# Designing a minibinder for DinB

The target is the bacterial damage-inducible protein DinB.

Target sequence: MTKDQITLLYDYNYWANARVLKAATNVSREQFAAPARLSQGSLRGALAHTLGTEIVWRLRFQEGISVSTLPPESDFPTLDALQARWAEEERTMRGYLASLGDEALTAKLTYKNTKGMPFENVLWHLLVHVVNHGTQFRGEAAVALTEYGQSPGDLDLLAFLRARA

Starting minibinder: LISRAEELRRALKIDRKFHKIFDEFQKARAKGKYKKIRKLLKEAKALRKEAERLIAAAGGPSDATRYLLQSIEELIKEIEEALRKQ

Folding the sequences together gives this model.
């Protein structure tokens, strides 16, 4: 896995996030926070969990700090708050990715999970995990958005790759 | 204001102390060692003050210090709940 390949994958991650967030602008405030049959309880919960996971992993990657909690859903009371924070996270994460060399991607990272248990994994595996996790919860968000009449449309990696061509 | 490098150095020290308290609390709770748990509450509260001083010295929270402080506050809540059940 090269830096250029990881950068392409994160370009996809942010493209997919943007499509989900654009669709979310058309739901009501009530729909945004309403209880839903999703693992994180609501559309807001799914989006907050996705962003929170990006932040927590970047702290592990960039700062060497393993926090025990994700940012609470209450940090993101509105879609505007989520969008603003996600834009800041994207800028910060892109700065981190730009600082990497290919040799860093194959090195191991030691970190702790939110229960304080230590793990060690290859850095590029963890970088891919963050995007894969995002795909998982964007899928949950897309289900709720579709039920509200606001489908985000195609979130396929191939749709993104073909649009770049 | 302190430098970004000094802020990170102090944040990493707080992070190490946090994980030590967290591990000791899990062990003490499993064994019902309530005297130790009360001591760990004092240590966690002191660490919260240390994190607050770091945030002040840095001119405000960073992502690192914000979420470290949240982790310490959640740990304090867990310890207090364990002591209520004594």
């Amino acid at each position: 896995m090269t830096k250029d390949q990881i950068t392409l994958l994160y370009d996809y991650n942010y493209w997919a996030n943007a499509r989900v967030l654009k669709a979310a602008t058309n739901v009501s405030r009530e729909q945004f926070a309403a209880p839903a049959r999703l693992s994180q309880g609501s559309l807001r919960g799914a989006l907050a969990h996705t962003l929170g996971t990006e932040i927590v992993w970047r702290l592990r990657f960039q700062e060497g700090i393993s926090v025990s909690t994700l940012p609470p859903e209450s940090d993101f009371p509105t879609l505007d708050a989520l969008q603003a924070r996600w834009a800041e996270e994207e800028r910060t994460m892109r700065g981190y990715l730009a600082s990497l060399g290919d040799e860093a991607l194959t090195a191991k990272l030691t970190y702790k999970n939110t229960k304080g248990m230590p793990f060690e994994n290859v850095l590029w595996h963890l970088l891919v995990h963050v995007v894969n996790h995002g795909t998982q919860f964007r899928g949950e968000a897309a289900v709720a958005l579709t039920e509200y009449g606001q489908s985000p449309g195609d979130l396929d990696l191939l749709a993104f790759l073909r649009a770049r061509a | 204001l302190i430098s970004r490098a000094e802020e990170l150095r102090r944040a990493l020290k707080i992070d190490r102390k946090f994980h030590k308290i967290f591990d000791e609390f899990q062990k003490a709770r499993a064994k019902g060692k309530y005297k130790k748990i009360r001591k760990l509450l004092k240590e966690a509260k002191a660490l919260r003050k240390e994190a607050e001083r770091l945030i002040a010295a840095a001119g405000g929270p960073s992502d690192a210090t914000r979420y470290l402080l949240q982790s310490i506050e959640e740990l304090i809540k867990e310890i207090e709940e364990a002591l209520r059940k004594q």

All structures and binding changes described here are computed predictions, not experimental observations.

## Around target residues I65 to S68

The first variant makes the replacement F22E in binder helix 1, where the phenylalanine rests against target K115. The predicted outcome for binding is a decline, so the starting design remains the reference, the best design so far. The glutamate only grazes target S68 and forms no salt bridge with K115. The lysine's hydrocarbon stem probably matters more here than its charge.

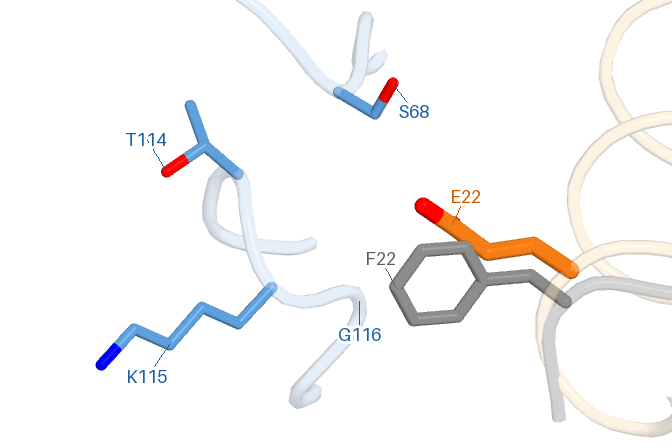
F22E beside target S68 and K115, with the old side chain in gray, the new one in orange and target residues in blue. Dashes in these pictures mark polar contacts in a single prediction; a bond that most other predictions lack is treated as absent in the text.

L68I, in binder helix 3, alters a leucine lying against target I65. Predicted binding trails that of the reference, and the leucine stays. Isoleucine still meets I65, and binder F22 adds a contact with target G116, so the contacts do not explain the loss. Branching at the beta carbon, next to the backbone, may suit this helix less well.

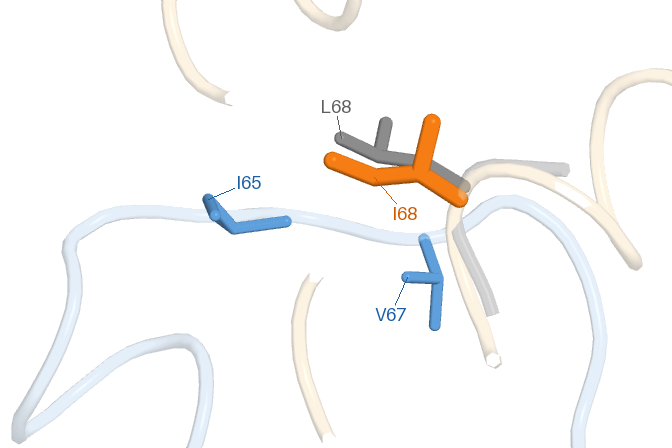
L68I with target I65 and V67.

L12A and F18L come together in helix 1, where L12 touches target I65 and F18 touches target S68. The model estimates that the pair greatly diminishes binding, and both are dropped. The binder can no longer be placed reliably on the target. Each replacement shrinks a hydrophobic side chain, which plausibly weakens the packing, but their effects cannot be separated.

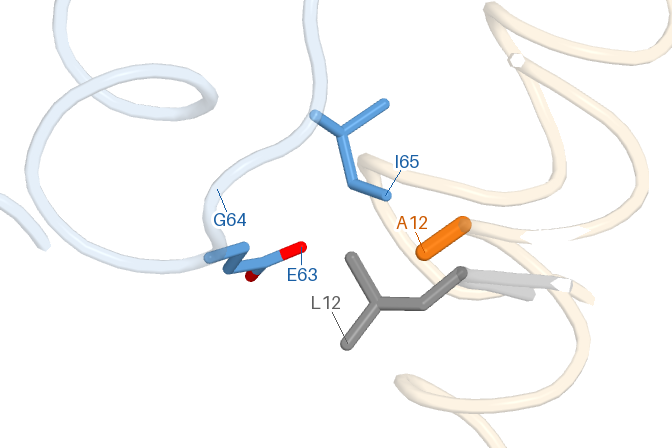
L12A near target E63, G64 and I65.

D15M replaces a helix 1 aspartate that sits against target I65. In predicted binding, the advantage goes to the variant, which becomes the reference. Methionine contacts both I65 and S66 of the target, while binder L8 shifts from target E63 to I65. Covering an isoleucine with a flexible nonpolar chain probably costs less than pressing a carboxylate against it and displacing the water around that charge.

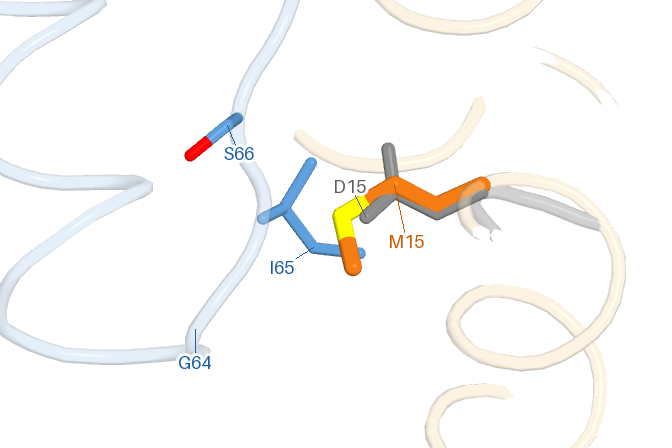
D15M beside target G64, I65 and S66.

The same position changes again with M15L, exchanging the methionine that spans target I65 and S66. The computed result is a steep decline in binding, and methionine is retained. No dependable bound arrangement emerges. Hydrophobicity alone is evidently insufficient, since even aspartate allowed a defined complex. Leucine's bulky fork may not fit where a slender chain can.

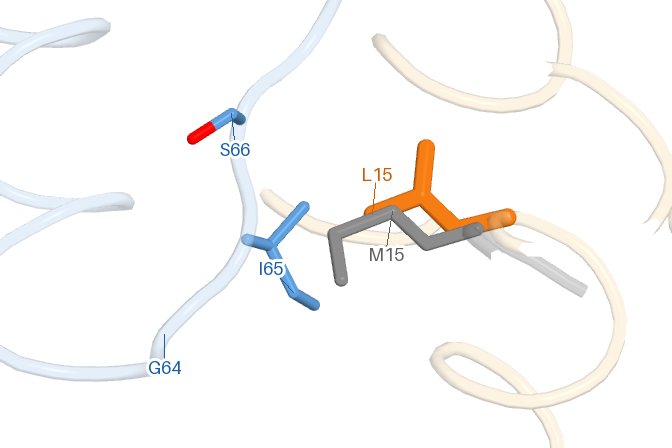
M15L beside target G64, I65 and S66.

A64L enlarges a helix 3 alanine that only brushes target L59, E63 and I65. Expected binding falls far behind that of the reference, so the alanine stays. The model cannot settle on a complex. Those light contacts may mark a narrow gap, with enough room for a methyl group but too little for leucine.

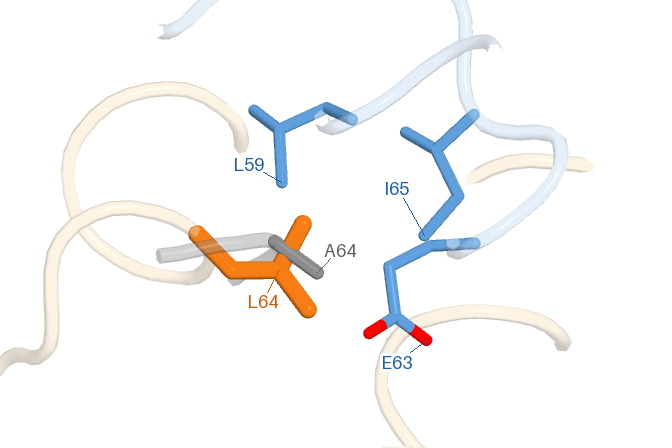
A64L facing target L59, E63 and I65.

H19K replaces a helix 1 histidine that hydrogen-bonds to the backbone of target S66 and leans on S66 and K112. The model estimates a severe loss of binding, and the reference stands. The binder's position becomes uncertain. Lysine probably cannot reproduce the ring's hydrogen-bond geometry, and it would bring a positive charge close to target K112 and K115.

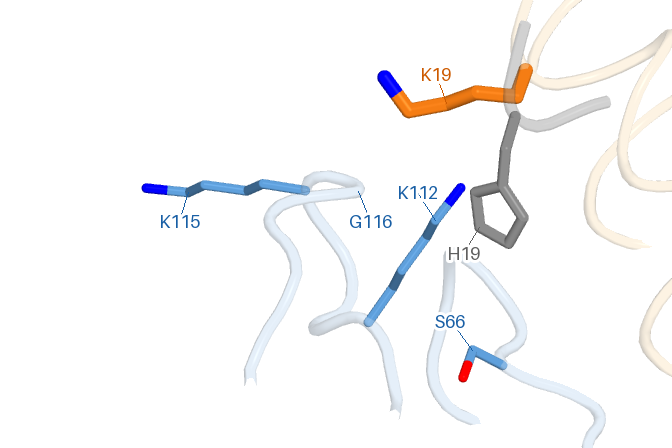
H19K among target S66, K112, K115 and G116.

## Beside target T69 and K115

E74S shortens a helix 3 glutamate that lies against target T69. In predicted binding, variant and reference are about level, and the glutamate is kept. Serine hardly reaches T69, which suggests that this contact contributes little.

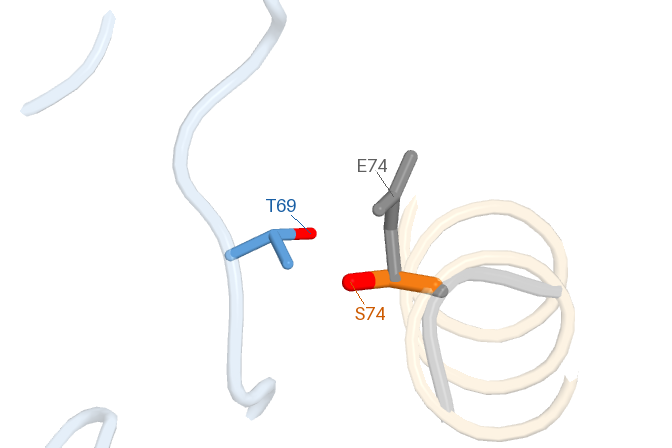
E74S next to target T69.

Binder position 22 changes with F22M, at a phenylalanine that now touches both S68 and K115 of the target. The predicted outcome for binding is an improvement, and this variant becomes the reference. Methionine keeps the K115 contact. On helix 3, binder Y67 gains a contact with target V67, binder S71 hydrogen-bonds to target T69, and binder D63 is less close to the like charge of target E88. Taken with F22E, this suggests that the site favors a nonpolar chain, and that a flexible one lets the binder seat more comfortably.

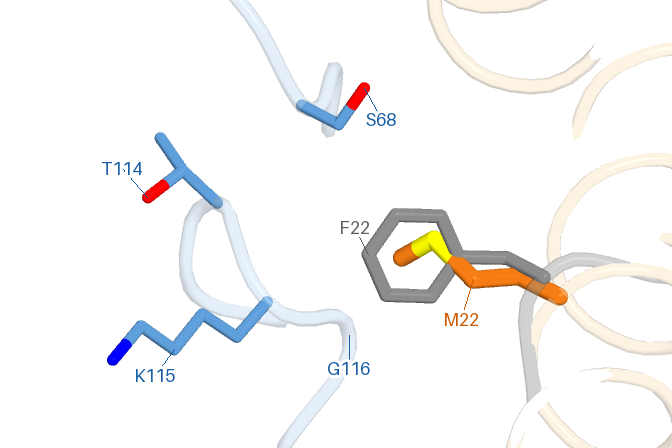
F22M with target S68, T114, K115 and G116.

## Around target E63, I65 and V67

L12R is paired with A51M. Binder L12 contacts target I65, whereas A51, in helix 2, has no lasting contact with the target. Predicted binding surpasses that of the reference, and both replacements are carried forward. Arginine preserves the I65 contact and adds a hydrogen bond to the backbone of target E63, while M51 still makes no consistent contact. The recently gained Y67 and S71 interactions disappear, and binder D63 again approaches target E88. Arginine's greasy stem and hydrogen-bonding tip offer a plausible explanation, but an effect of M51 on the binder's fold cannot be excluded.

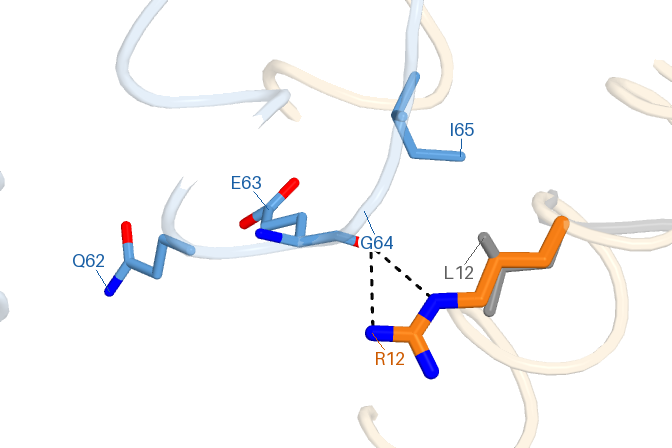
L12R beside target Q62, E63, G64 and I65.

The next variant combines A11Y with L68I. In the reference, binder A11 skims target I65 and binder L68 skims target V67. The model estimates that the combination sharply reduces binding, and neither replacement is kept. Tyrosine hydrogen-bonds to target E63, and both new side chains meet I65. However, binder L8 loses E63 and I65, and binder M15 loses target S66. The ring may wedge helix 1 away, though L68I was already unfavorable alone and may share the responsibility.

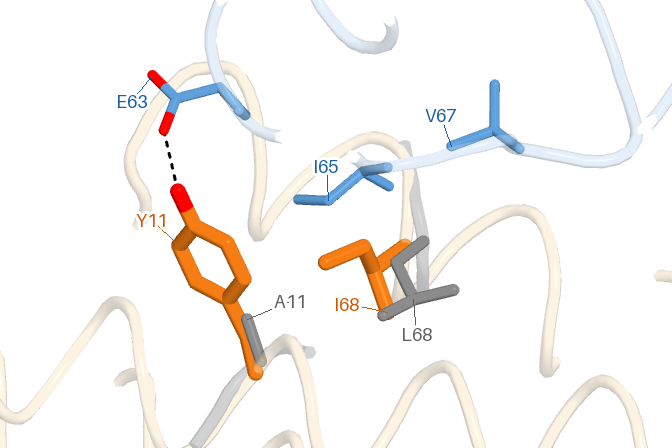
A11Y and L68I around target E63, I65 and V67.

L68V puts a smaller residue in place of that same leucine, which lightly touches target V67. The computed binding comparison favors the reference, which is retained. Valine makes only glancing contact with target I65 and V67. Binder Y67 picks up V67, but L8 loses I65 and M15 loses S66. Valine and isoleucine are both beta-branched, so leucine may be better at supporting helix 3 and its spacing from helix 1.

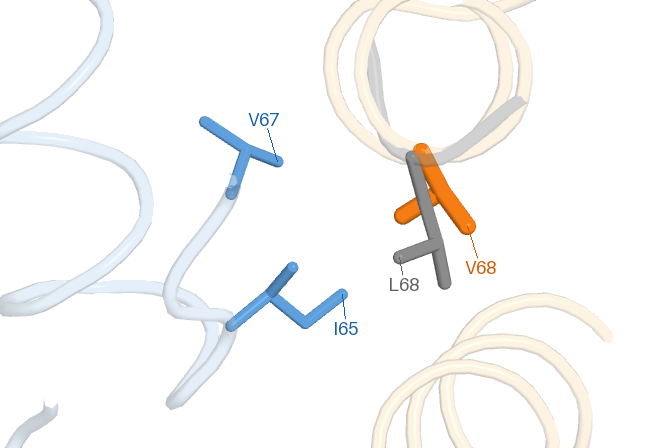
L68V with target I65 and V67.

## The charged patch at target R58 and R85

D63W replaces a helix 3 aspartate that forms salt bridges with target R58 and R85 but also lies near the acidic target residues E88 and E89. The predicted result is a decline in binding, and the aspartate stays. Tryptophan lies against R85 and hydrogen-bonds to E88, while binder Y67 trades its contact with target L59 for a hydrogen bond to target D75. The lost salt bridges are probably worth more than these new contacts and the relief from repulsion.

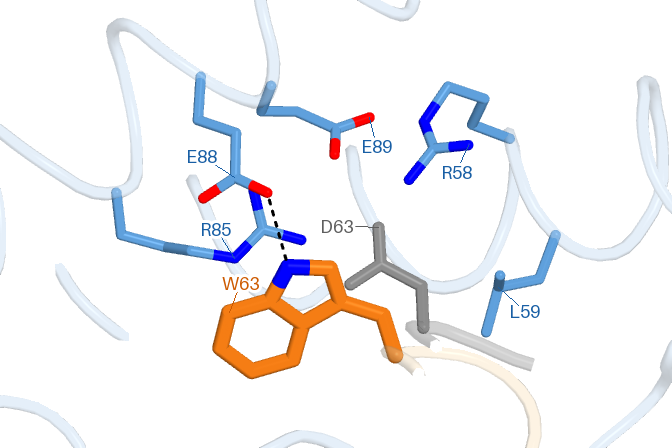
D63W among target R58, L59, R85, E88 and E89.

## Along the target loop from I65 to P72

M15V and Q70T are introduced together. Binder M15 covers target I65 and S66, and binder Q70, in helix 3, hydrogen-bonds to target T69 and the backbone of target L70. Expected binding falls short of the reference's, and both are discarded. The shorter side chains scarcely reach their partners, and binder L8 loses I65. New hydrogen bonds from binder S71 to T69, and a contact between binder Y67 and target V67, apparently do not compensate. Lost reach at position 15 is a reasonable suspect, but this variant does not isolate it.

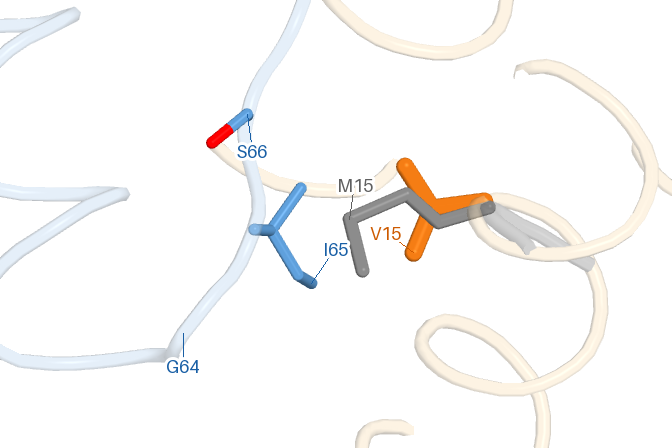
M15V beside target G64, I65 and S66.

Q70L changes the glutamine alone, replacing the side chain that hydrogen-bonds to target T69 and L70. The model estimates essentially unchanged binding, so glutamine is kept. Leucine settles against target P72. Binder A64 and Y67 gain contacts with target I65 and V67 respectively, and binder S71 bonds to the T69 backbone, while binder E74 loses T69. Nonpolar packing seems to substitute about evenly for the hydrogen bonds.

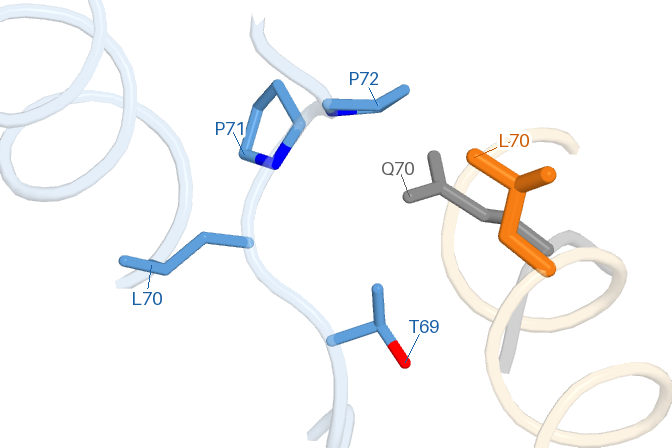
Q70L with target T69, L70, P71 and P72.

## What the DinB surface favors

The best design overall carries L12R, D15M, F22M and A51M. Its modelled interface is confident, and it is predicted to bind far better than the starting design.

Final minibinder: LISRAEELRRARKIMRKFHKIMDEFQKARAKGKYKKIRKLLKEAKALRKEMERLIAAAGGPSDATRYLLQSIEELIKEIEEALRKQ

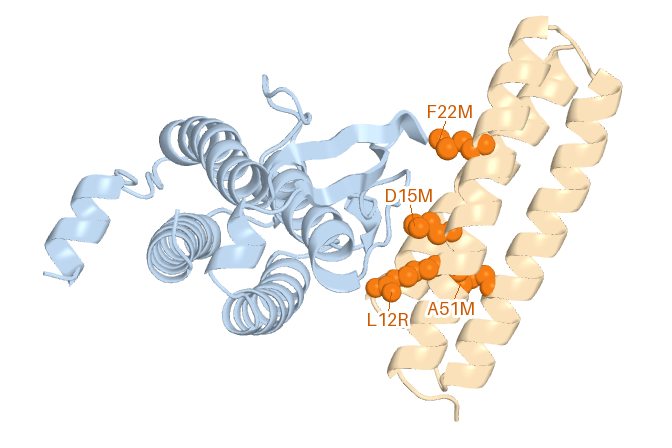
The final complex, with the target in pale blue, the binder in pale orange and the side chains that differ from the start as orange spheres.

The predictions favor gripping the target loop around I65 to S68 with binder helices 1 and 3. On helix 1, L8, R12 and M15 surround target I65. Position 15 does best with slender, nonpolar methionine, and position 12 accommodates a long chain that also bonds to the target backbone, although arginine was only tested alongside A51M. Histidine is preferred at 19 for its bond toward target S66, and methionine at 22 against target K115. Binder F18 covers target S68, while binder R4 pairs with target E63 and Q26 bonds to the K115 backbone, though none of these was varied alone.

On helix 3, the predictions favor an acidic residue at 63 facing target R58 and R85, a small one at 64, and leucine at 68. Binder Y67, against target I55, L59 and P71, and binder S71, hydrogen-bonded to target S68, are untested parts of the interface. Positions 70 and 74 appear more tolerant.

The model disfavors added bulk at binder position 64 and possibly 11, branched nonpolar chains at 15, beta-branching at 68, lysine at 19, glutamate at 22, and shrinking 12 and 18 together. Extra contacts elsewhere tend not to pay when they loosen the hold of helix 1 on target I65 and S66.